# Side-chain swaps in a nanobody directed at the ribonuclease P protein

The target is the ribonuclease P protein component from Gammaproteobacteria.

Target sequence: MIKISQKFIKSSRIQRAEDFRKTFQQGEKQKRGGLVVYVKPNDLGFARVGLVISKKIVPNAINRNRLKRLIRESFRLNQQRLPDVDIIVVVTRRSLYNNQVFLCDLDKQWSSLAISYNRA

Starting nanobody, numbered sequentially along the chain: QLQLVESGGGLVQAGGSMRLSCAASGTFEIVLVGWHRQAPGKQRELVARIMGDSTYYDDSVKGRFTISRDNTKNTVYLQMNSLKVEDTAVYYCAATVPLNGSPSDLKRYWGQGTQVTVSS

A model of the two together, with the target as the first chain:
């Protein structure tokens, strides 16, 4: 039986430290507003996401958790149109965004990736 | 080890229809299944992908091809309608699975392919 695994949600996150490190070290850097992304092709057939939101940039834990939820939900809704890449999203400015502006910046970032990379 | 077997290919007149099948051996949790094609002298390209309830289609096949699954038969299908000579290629299915039940340890498996030839 071909079943879609509940493990898909976990598999869509970059979980191995080695994969995180390779994406930082070898990935292409792209800036958009208060976001920086590192992007590295993978051979998995789908996009994965990792997050970096430091206390230095976003001191308030409630705001860090809000941004994590926004990024993860935006990624989930856009994953099918994304190329086969590992993506690390780094928040580089304080979370003064309202949610709608932040989601708009994310959507523009997803669109840029969909244009710049081929699906395998 | 996962084995994928494509079937259903062959010769068809332009404007015709054909259904490809990708049967998976064993009982595996599968993250995604994709159909790819490779025409002579060209790079292999993604045609369609099913991941959970989400589907993706290349622009060249949207509205003509449909990917679907039958869980009772461990099979994913590609229904191809309004076929064009340009659709002539070897069609491959690919599946990505978590190894040893681990969502962080993924591997992609390929079938051996089935020839589709569309004559004018």

All structures and binding changes described here are computed predictions, not laboratory measurements.

1. Given G52Y in CDR2 and R108T in CDR3, the mutant is expected to bind far more weakly than the starting design, which serves as the reference. In the reference, G52 grazes target I4, while R108 rests on target L44 and forms a salt bridge with D84. The mutant cannot be placed reliably on the target. Tyrosine may crowd the space around the glycine, and threonine is short and uncharged, but the effects of the two swaps cannot be separated. Neither is kept.

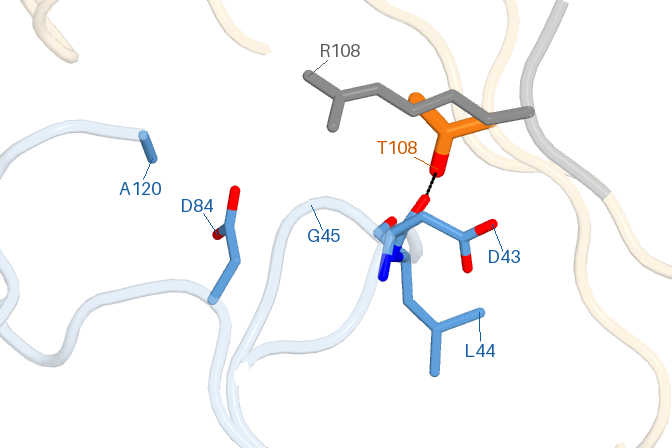
R108T near target D43, L44, G45, D84 and A120, with the old side chain gray, the new one orange and target residues blue. Only one of the repeated predictions is pictured each time, with dashes for its possible hydrogen bonds; the text follows the consensus of the predictions, so the two can differ.

2. The interaction between the target and the S104R mutant is predicted to be essentially unaffected. Serine and arginine both lie against target Q15 from this CDR3 position, so the added length and charge find no new partner. Other contacts shift, with gains near the target's C-terminus and losses at its K10 and S11. The reference stands.

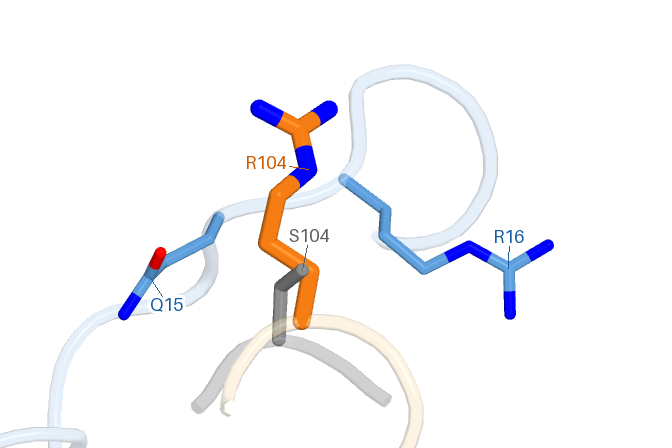
S104R beside target Q15 and R16.

3. Predicted binding under the CDR3 swaps P103A and D105E is preserved. Alanine, like proline, sits against K10 and S11 of a target helix and hydrogen-bonds to S11 through its backbone, which suggests that the ring is dispensable. D105 only brushes target R16, and glutamate finds no lasting partner. Neither swap is retained.

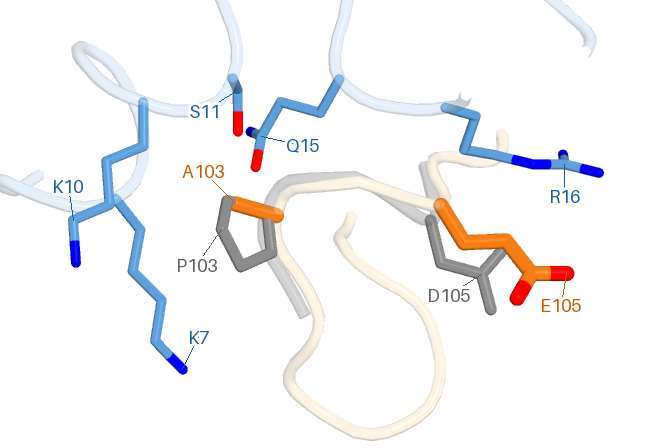
P103A and D105E with target K7, K10, S11, Q15 and R16.

4. In terms of modelled binding, Y56A in CDR2 is neither a gain nor a loss. The tyrosine only skims target Q80 and R119, so little is given up when alanine makes no steady contact. The salt bridge from binder R108 to target D84 also disappears, at no evident cost. The reference keeps Y56.

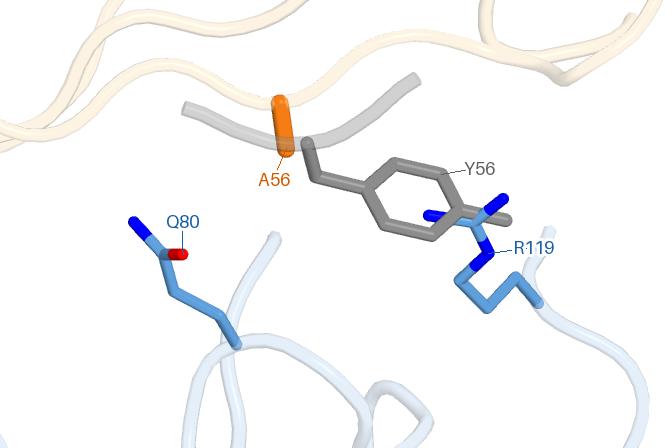
Y56A near target Q80 and R119.

5. Given F28L in CDR1, the mutant is expected to match the reference in binding. Phenylalanine has only glancing contact with target M1 and K3, and leucine with M1. This side chain appears too peripheral for the exchange to matter, and the swap is set aside.

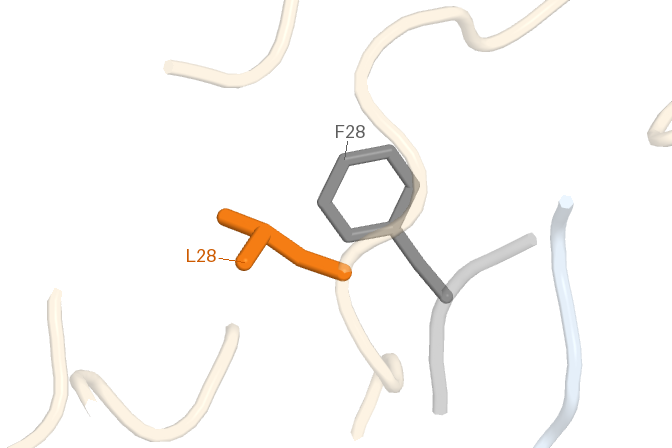
F28L, with no target residue close enough to be drawn.

6. With E29Y in CDR1 and T96V in CDR3, the interaction is predicted to suffer severely. In the reference, E29 hydrogen-bonds to target S5 and pairs with the positive charge of K7, while T96 hydrogen-bonds to the backbone of target L44. No dependable bound arrangement emerges for the mutant. Tyrosine removes the negative charge, and valine replaces threonine's hydroxyl with a methyl group. Either change, or both, could be responsible, and the pair is discarded.

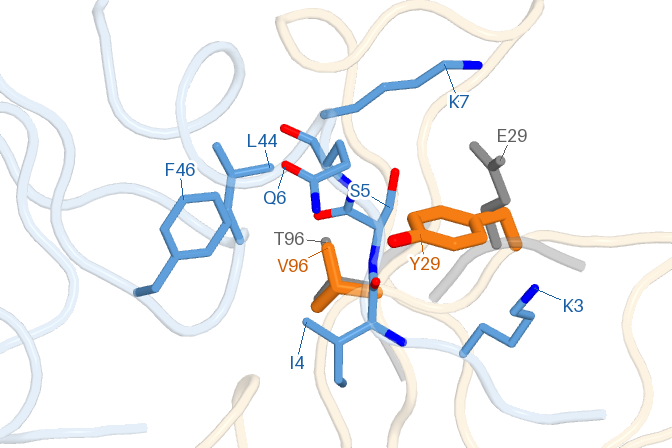
E29Y and T96V laid onto the reference pose, with target K3 through K7, L44 and F46.

7. Computed binding holds level under I30L in CDR1 and P103D in CDR3. Leucine keeps isoleucine's contact with target I2 and its backbone pairing with K3, and adds contact with I4 and a backbone bond to S5. D103 lies against target K7, giving up proline's contacts with K10 and S11, and binder E29 loses its salt bridge to K7. These gains and losses may offset each other. The reference is unchanged.

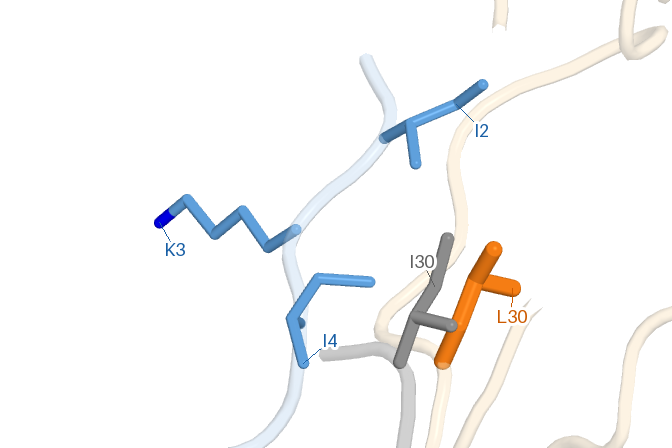
I30L alongside target I2, K3 and I4.

8. For predicted binding, I30T with D105E is neither an advance nor a setback. T30 still touches target I2 and pairs with the K3 backbone, and binder F28 and T30 form further hydrogen bonds along this N-terminal stretch. E105 remains as marginal at target R16 as aspartate is, while binder V31 loses contact with target F8. Extra hydrogen bonds need not bring a net gain, perhaps because they replace bonds to water. The swaps are not carried forward.

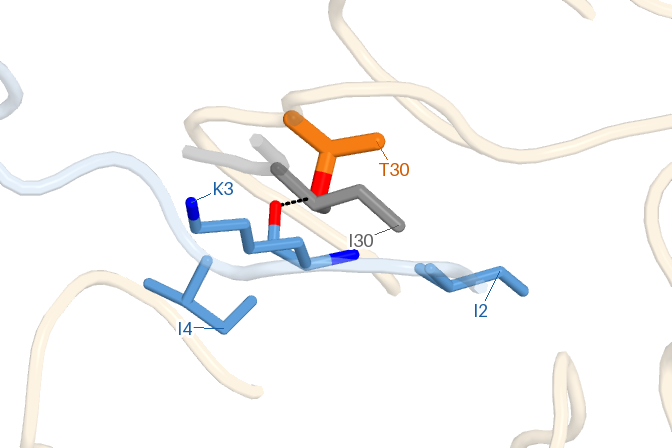
I30T alongside target I2, K3 and I4.

9. Given L32A in CDR1, the mutant is expected to surpass the reference in binding. Leucine lies against G45 and F46 in a target loop. Alanine retains only the F46 contact, but binder T96 now reaches that ring too. A plausible reading is that leucine is too bulky here, and that trimming it lets the loop settle closer to CDR3. This mutant becomes the reference.

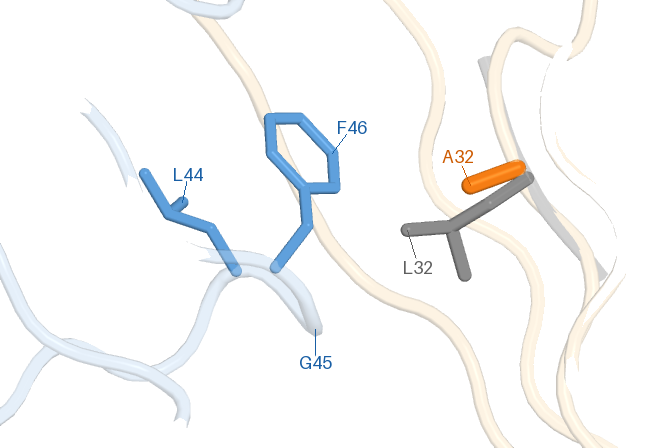
L32A facing target L44, G45 and F46.

10. The modelled interaction between the target and the M51S mutant suffers greatly. In the reference, this CDR2 methionine spans target F8, F46, Q79 and Q80, whereas the mutant has no reliable position on the target. Small, polar serine probably cannot cover the aromatic patch formed by the phenylalanines. M51 stays.

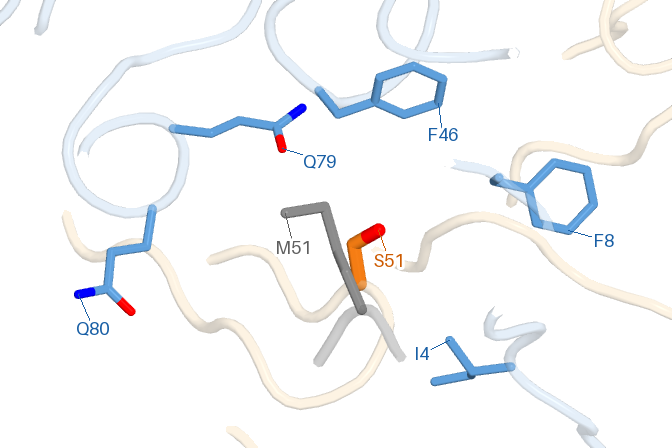
M51S with target I4, F8, F46, Q79 and Q80.

11. Predicted binding under S54G in CDR2 and P98I in CDR3 is improved. S54 touches and hydrogen-bonds to target Q80, which glycine hardly contacts, but the backbone of binder M51 now bonds to Q80 instead. Isoleucine rests against target K7, which proline only grazes, and binder H36 and R108 gain contacts with target A120. Some contacts lapse, including that of binder L106 with target F46. Glycine may let CDR2 adjust, and isoleucine may cover the lysine's hydrocarbon stem, but neither can be credited alone. Both join L32A in the new reference.

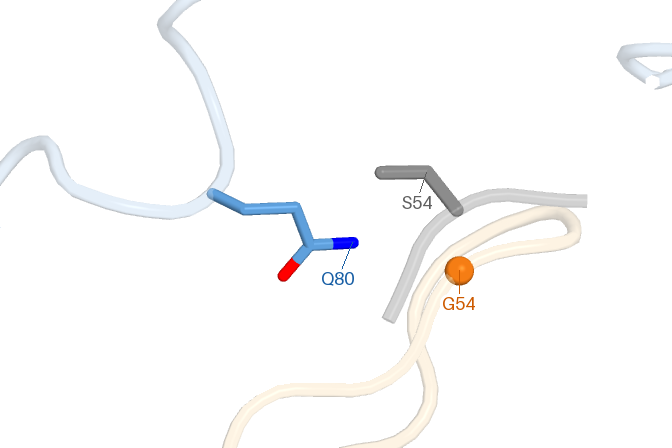
S54G beside target Q80.

12. In terms of computed binding, the CDR2 pair M51I and Y56R is on a par with the reference. Isoleucine reproduces methionine's contacts with target F8, F46, Q79 and Q80, supporting the idea that position 51 needs hydrophobic bulk. Arginine trades tyrosine's packing against target R119 for hydrogen bonds to N118 and the L82 backbone, while the binder's framework residues H36 and L46 lose their packing near the target's C-terminus. Neither swap is adopted.

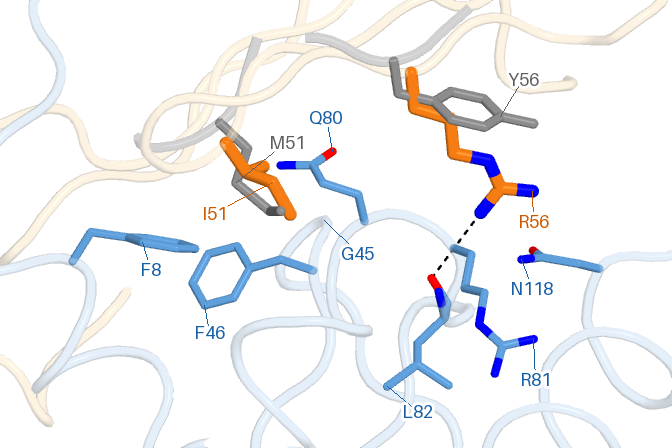
M51I and Y56R with target F8, G45, F46, Q80, R81, L82 and N118.

13. Given T96I in CDR3, the mutant is expected to fall far short of the reference in binding. Threonine touches target L44 and F46 and hydrogen-bonds to the L44 backbone. Isoleucine touches G45 and F46 but loses that bond. Binder A32 also parts from target F46, and binder R49 loses its salt bridge to target D84. The missing hydroxyl is a likely cause, possibly compounded by added bulk, and would also fit the T96V-containing mutant 6. T96 is retained.

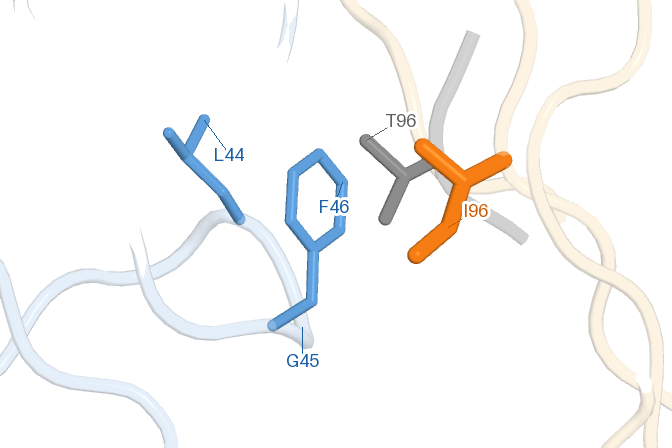
T96I against target L44, G45 and F46.

14. The interaction between the target and the A32V mutant is predicted to be about the same. Valine touches target F46 just as alanine does, and binder L106 regains contact with that ring. Position 32 thus seems to have room for a small branched side chain, though the longer leucine suits it less well. The reference keeps alanine.

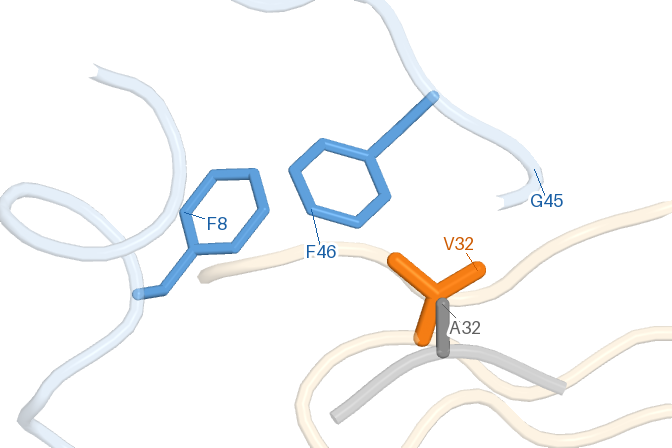
A32V near target F8, G45 and F46.

15. Modelled binding under R108L in CDR3 is maintained. Leucine lies along target D43, L44 and G45 as arginine does, but forfeits the salt bridges to D43 and D84 and the hydrogen bond to the A120 backbone. Covering this loop may matter more than charge, so the loss of charge alone is unlikely to explain mutant 1. R108 remains in the reference.

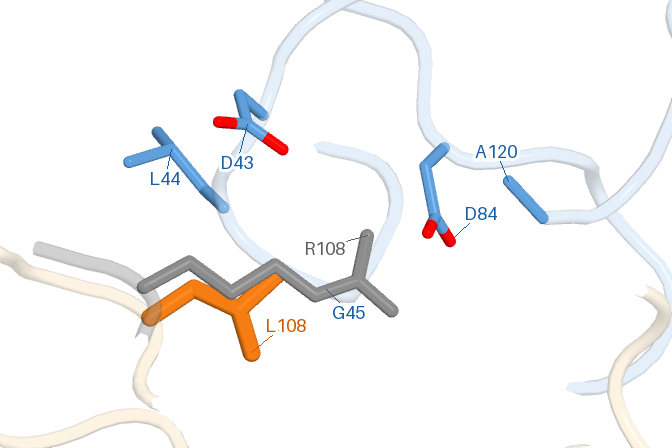
R108L with target D43, L44, G45, D84 and A120.

16. In terms of predicted binding, E29D in CDR1 is neither a gain nor a loss. Aspartate is shorter than glutamate by a methylene group, yet keeps both the packing and the salt bridge with target K7. The flexible lysine presumably accommodates either length. The reference stands.

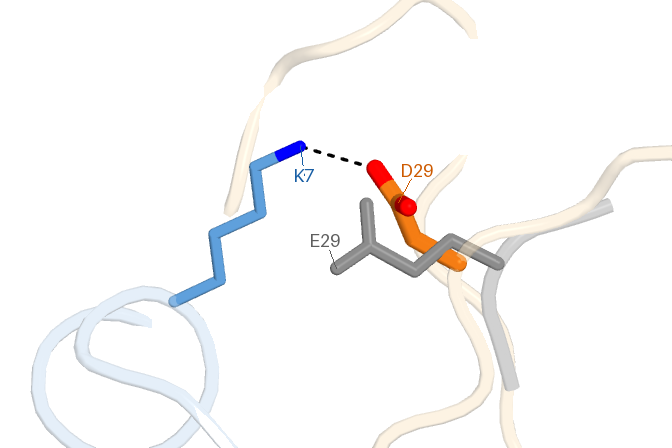
E29D beside target K7.

The best design overall is mutant 11, which carries L32A, S54G and P98I. It is predicted to bind far better than the starting nanobody, although confidence in its modelled interface is only moderate.

Final sequence: QLQLVESGGGLVQAGGSMRLSCAASGTFEIVAVGWHRQAPGKQRELVARIMGDGTYYDDSVKGRFTISRDNTKNTVYLQMNSLKVEDTAVYYCAATVILNGSPSDLKRYWGQGTQVTVSS

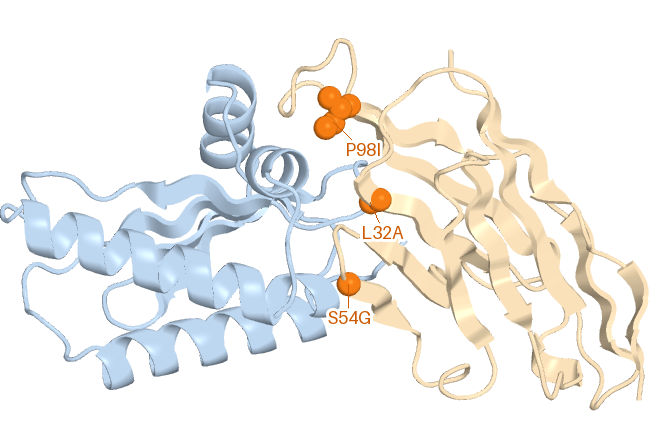
The whole final complex, with the target pale blue, the binder pale orange and the side chains that differ from the start as orange spheres.

The predictions favor a binder that covers target F8 and F46 and fits closely against the loop from D43 to F46. Binder V31 and a sizeable hydrophobic residue at 51, methionine or isoleucine, cover the rings. Position 32 does best with a small side chain, alanine or valine, and position 96 with threonine, which can bond to the backbone of target L44. Glycine at 54 and isoleucine at 98 are favored as a pair.

Around this core, either acidic residue at binder position 29 pairs with target K7, and either arginine or leucine at 108 covers the target loop. Binder R49 bonds to target D84 and the G45 and Q80 backbones, though, like V31, it is never varied. The swaps tried at binder positions 28, 30, 56 and 103 to 105 make little predicted difference.

The predictions disfavor leucine at 32, a small polar residue such as serine at 51, and a purely hydrophobic replacement such as isoleucine at 96. They also weigh heavily against G52Y with R108T, and against E29Y with T96V.